# Shaping a nanobody against a pentapeptide repeat protein

A loop tyrosine, flanked by hydrophobic and positively charged side chains, marks this site on a pentapeptide repeat-containing protein from the Terrabacteria group. The binder is a nanobody whose CDR3 loop gathers around that ring. All structures and outcomes here are computed predictions about the interface, not measurements.

Target sequence: MANQQHYSILNHGVSLWNLWRKEHPDILPDLSGLILIKANLNRANLSRADLNRASLSRIDLSESNLSEANLSGAILYRANLNQTNLSKADLSLAFLVRSELIRANLRGASLKGANLSKVDLYSADLMFADLNGTDLSEANLSGACLNGSFLYRANLAYADLSDANLSGAILDEANLRGAIYAQEQFSRAKSYVNIIR

Starting nanobody: QVQLQESGGGLVQAGGSLRLSCAASGYTFPPLLTAWYRQAPGKEREFVAAITFDGNTGYADSVKGRFTISRDNAKNTVYLQMNSLKPEDTAVYYCAALLAGDEVNDEYWGQGTQVTVSS

Numbering runs sequentially along each chain, without an antibody scheme. Each mutant is made from the template, meaning the best design so far, and compared with it.

## A50Y

Binder Ala50 in CDR2 rests against target Ile35. Does A50Y compromise predicted binding?

Yes, it does, and the template stays. The mutant cannot be placed reliably on the target, perhaps because a tyrosine ring overfills a space suited to a methyl group.

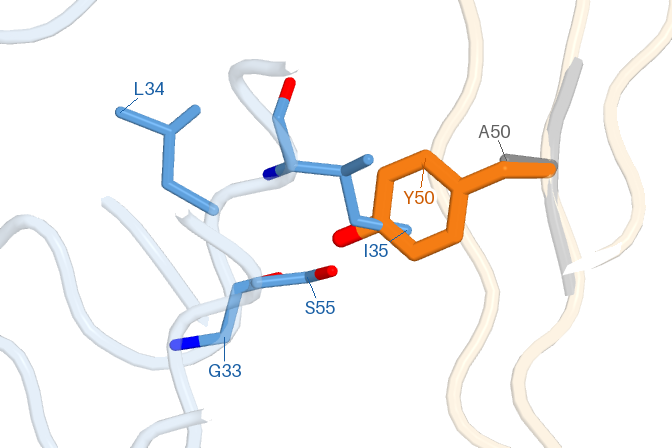
A50Y overlaid on the earlier pose, with the old side chain gray, the new one orange, and target Gly33, Leu34, Ile35 and Ser55 blue. Throughout, dashed lines are the polar contacts of just the one model drawn; the text goes by what most predictions agree on, which may be fewer bonds.

## L32W

Binder Leu32 in CDR1 touches target Tyr77 and Phe95. Is L32W predicted to be worse at binding than the template?

Yes, worse. No dependable pose emerges. Tryptophan is hydrophobic too, but may be too bulky beside these rings.

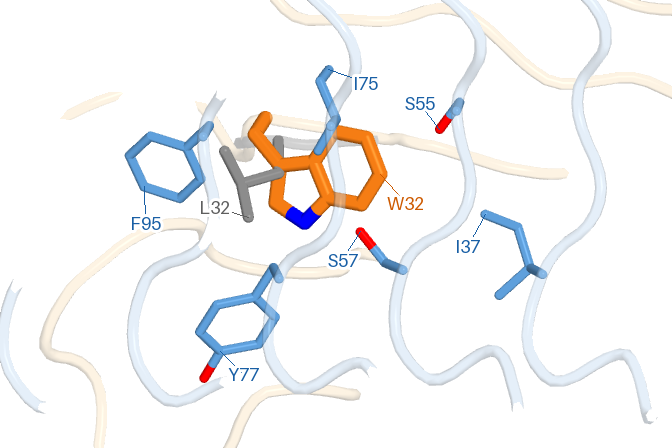
L32W overlaid on the earlier pose, near target Ile75, Tyr77 and Phe95.

## E107D

Binder Glu107 in CDR3 forms salt bridges with target Lys38 and Arg58. Does E107D bind less well than the template in the model?

Yes, less well, and its placement is uncertain. Aspartate keeps the charge but is one methylene shorter, so reach may matter.

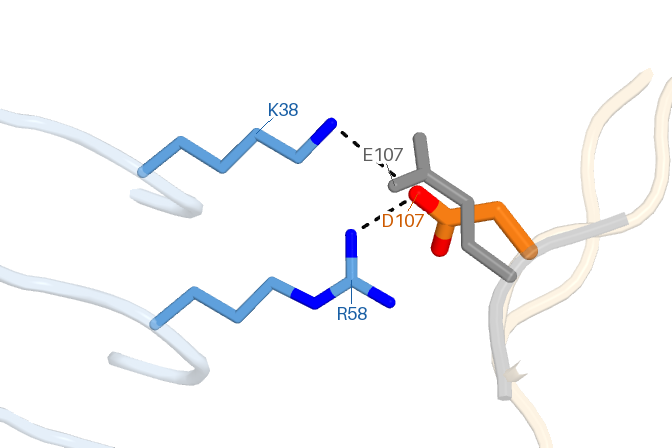
E107D with target Lys38 and Arg58.

## T52F

Binder Thr52 in CDR2 lies against target Ile75. Following T52F, how does predicted binding compare with the template's?

It is worse. The model settles on no trustworthy arrangement, and a plausible reason is that the phenyl ring crowds this part of the interface.

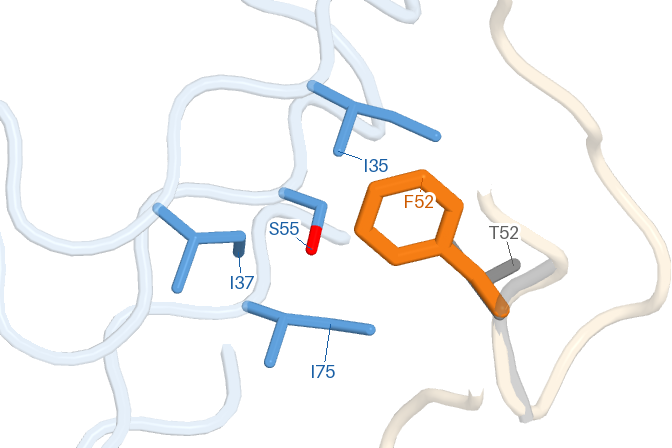
T52F overlaid on the earlier pose, near target Ile35, Ser55 and Ile75.

## A100M

Binder Ala100 in CDR3 meets target Tyr77 and Phe95. Is A100M expected to compromise binding?

Yes, modelled binding suffers. The new contacts are uncertain, but methionine's length may keep the loop from lying close to the rings.

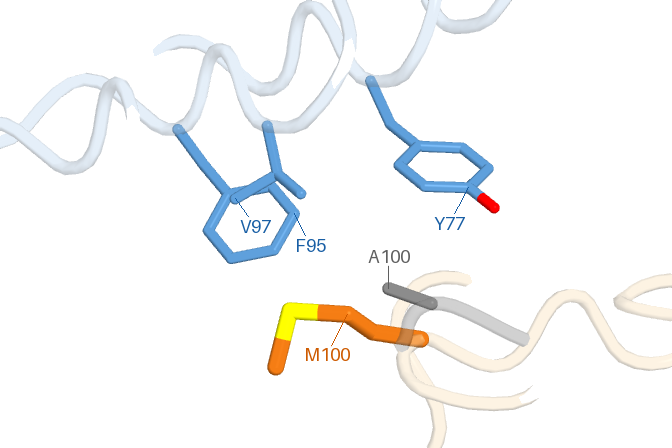
A100M with target Tyr77, Phe95 and Val97.

## L98D

Binder Leu98 in CDR3 leans on target Tyr77. Is L98D a worse predicted binder than the template?

Yes, so the starting design remains the template. There is no reliable pose to inspect, though replacing hydrophobic packing with a partly buried charge is probably costly.

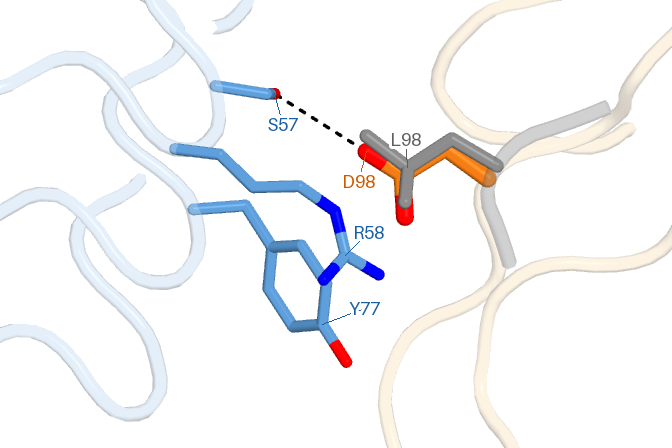
L98D with target Ser57, Arg58 and Tyr77.

## T52S

T52S removes a methyl group from binder Thr52, the CDR2 neighbour of target Ile75. Is this mutant expected to bind less well than the template?

No, it is predicted to bind far better and becomes the template. Ser52 packs against target Ile35, which binder Leu33 now also reaches. Binder Asp54 loses its salt bridge to target Arg53, and binder Asn56 its hydrogen bond to the backbone of target Gly33. Removing threonine's branch may allow a closer fit around Ile35 that outweighs these losses.

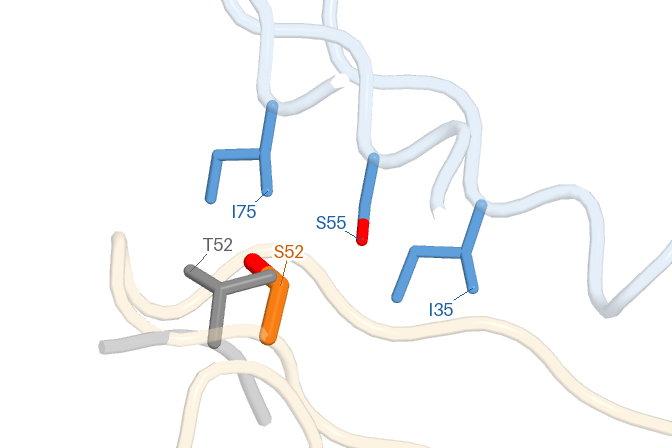
T52S with target Ile35, Ser55 and Ile75.

## G58S

Binder Gly58 in CDR2 only grazes target Ile35. After G58S, how does modelled binding compare with the template's?

It is worse, and glycine stays. Ser58 does pack against Ile35, so the contacts do not explain the result. Putting a hydroxyl beside a hydrophobic side chain may carry a cost.

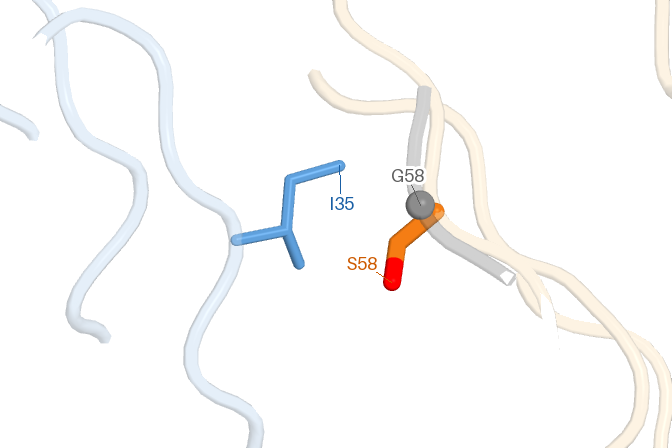
G58S with target Ile35.

## N56S

Binder Asn56 in CDR2 touches target Gly33 and hydrogen-bonds to the backbone of target Arg53. Does N56S compromise computed binding?

Yes, severely. The pose becomes uncertain. Serine can also form hydrogen bonds, but it is probably too short to reach the backbone as asparagine's amide does.

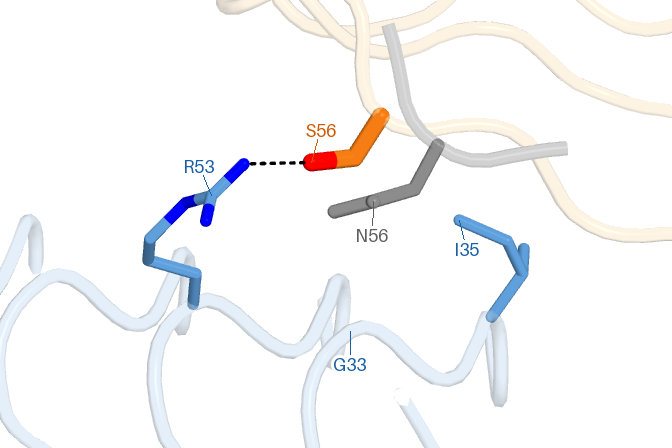
N56S with target Gly33, Ile35 and Arg53.

## L33S

Binder Leu33 in CDR1 nestles against target Ile35 and Ile37. Is L33S worse than the template in predicted binding?

Yes, far worse, with no convincing placement on the target. A small polar side chain probably leaves the isoleucines poorly covered.

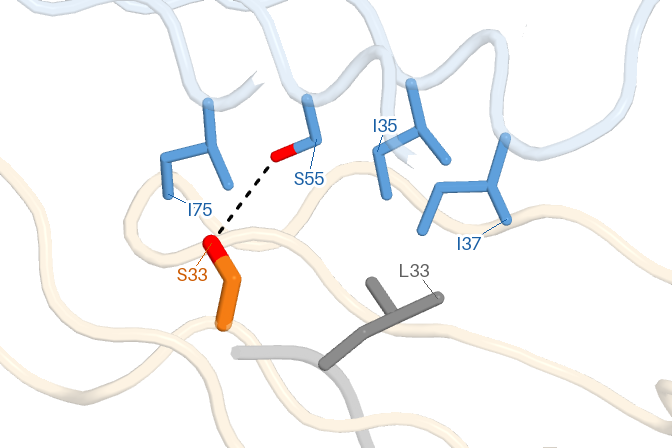
L33S with target Ile35, Ile37, Ser55 and Ile75.

## L33D

L33D puts a charge at the same binder position, where leucine covers target Ile35 and Ile37. Is the mutant predicted to bind less well than the template?

Yes, far less well, so Leu33 stays. The geometry is again unresolved. Together, serine and aspartate suggest that this patch needs a hydrophobic partner.

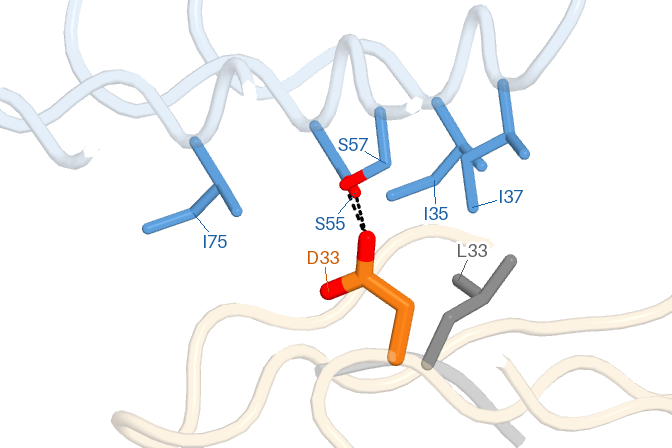
L33D with target Ile35, Ile37, Ser55, Ser57 and Ile75.

## S52N

Binder Ser52 in CDR2 sits against target Ile35. Following S52N, how does expected binding compare with the template's?

It is better, and this mutant becomes the template. Asn52 hydrogen-bonds to target Ser55, and the pose shifts. Binder Asp54 regains its salt bridge to target Arg53, binder Asn56 bonds again to the backbone of target Gly33, and the binder's framework Arg45 gains a backbone hydrogen bond with target Lys38. Meanwhile binder Leu32 loses its packing against target Ile75 and Tyr77, as does binder Leu33 against target Ile35.

The polar gains seem to outweigh the lost packing. Like serine, asparagine is compact and lacks threonine's branch next to the backbone, which may be why both fit.

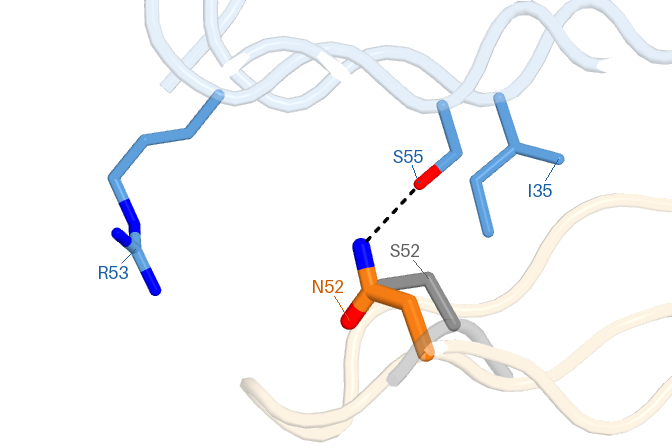
S52N with target Ile35, Arg53 and Ser55.

## V104Y

Binder Val104 in CDR3 makes no lasting contact with the target. Does V104Y compromise predicted binding?

It doesn't; the prediction strengthens, and the change is carried forward. Tyr104 has no consistent target contact either. Nearby, however, binder Ala100 and Asn105 gain packing against target Phe95, and Asn105 hydrogen-bonds to target Asn115, while binder Asp106 stops packing against target Tyr77. The benefit appears indirect, perhaps through the shape of the loop.

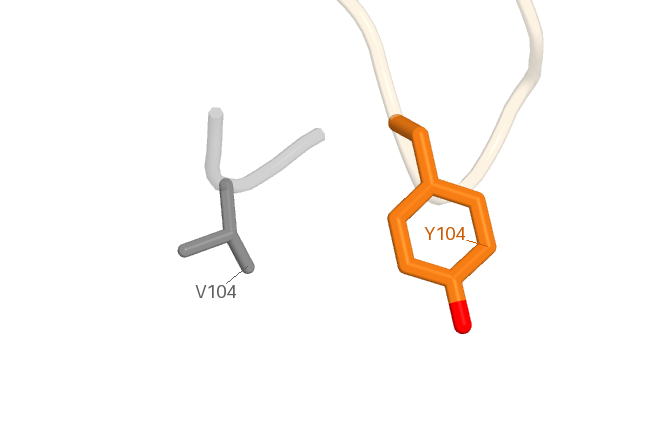
V104Y with the old binder overlaid on the new pose and no target residue close enough to draw.

## E107D with Asn52 and Tyr104

Binder Glu107 in CDR3 now forms a salt bridge with target Arg58 and rests against target Tyr77. In this setting, is E107D predicted to bind worse than the template?

Yes, worse, and glutamate stays. Asp107 keeps both interactions and adds a backbone hydrogen bond with Tyr77, while binder Asn105 gains packing against target Val97. These contacts do not account for the decline. As before, the shorter side chain may reach its charged partner less comfortably.

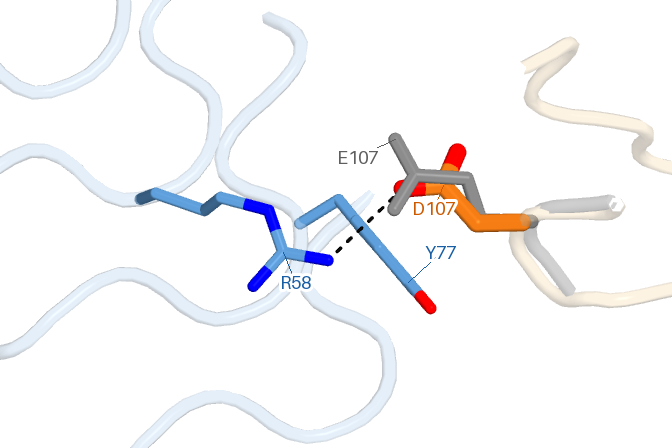
E107D with target Arg58 and Tyr77.

## L98N

Binder Leu98 in CDR3 now lies against both target Tyr77 and Phe95. Does L98N bind less well than the template in the model?

Yes, far less well, and the change is dropped. Asn98 keeps contact with Phe95 but loses Tyr77. Binder Ala100 and Asn105 come away from Phe95, and binder Asn52 loses its hydrogen bond to target Ser55. New packing of binder Leu32 against target Ile75, and of binder Leu33 against Ser55, does not compensate. Asparagine and aspartate both resemble leucine in shape, so its hydrophobicity is probably what anchors the loop.

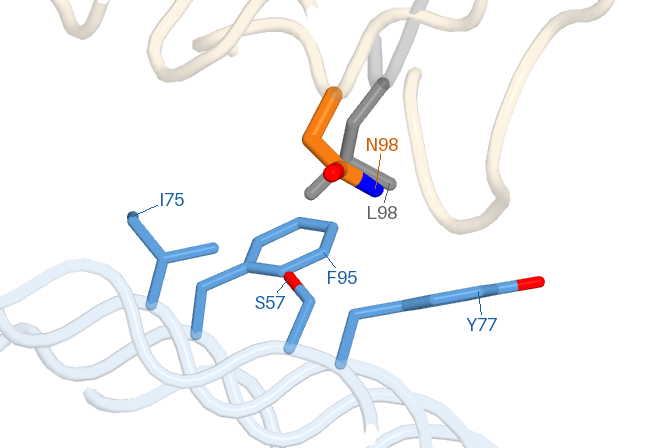
L98N with target Ser57, Ile75, Tyr77 and Phe95.

## T52N + V104Y

The best design overall carries T52N + V104Y, with position 52 reached by way of serine. It is predicted to bind far better than the starting nanobody, and its interface is modelled with confidence.

Final nanobody: QVQLQESGGGLVQAGGSLRLSCAASGYTFPPLLTAWYRQAPGKEREFVAAINFDGNTGYADSVKGRFTISRDNAKNTVYLQMNSLKPEDTAVYYCAALLAGDEYNDEYWGQGTQVTVSS

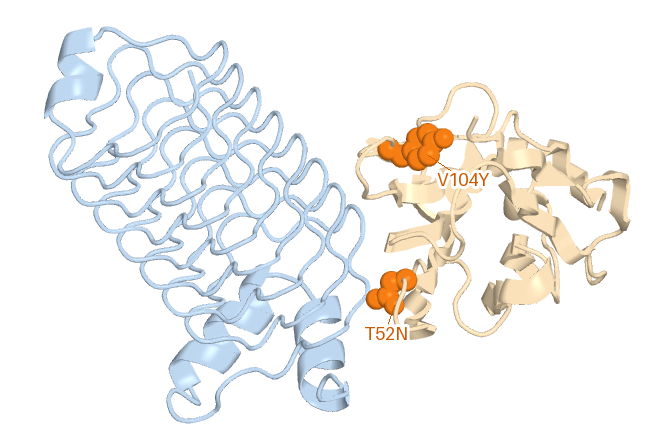
The whole final complex, with the target pale blue, the binder pale orange and the side chains of T52N + V104Y as orange spheres.

## What this target wants from a binder

The predictions favor hydrophobic side chains of modest size at the core. Binder Leu98 covers target Tyr77 and Phe95, with binder Leu32 and Ala100 also against Phe95. Binder Leu33 and framework Phe47 cover target Ile37.

Around this core they favor polar groups with enough reach. Binder Asp54, Asp106 and Glu107 pair with target Arg53, Arg98 and Arg58, respectively, and binder Asn56 bonds to the target backbone. Binder position 52 prefers a compact polar residue, with asparagine the best of those tried. Tyrosine at binder position 104 seems to help through its neighbours.

The predictions argue against large side chains at binder positions 32, 50, 52 and 100, polar replacements for Leu33 or Leu98, shortening Asn56 or Glu107, and serine in place of Gly58.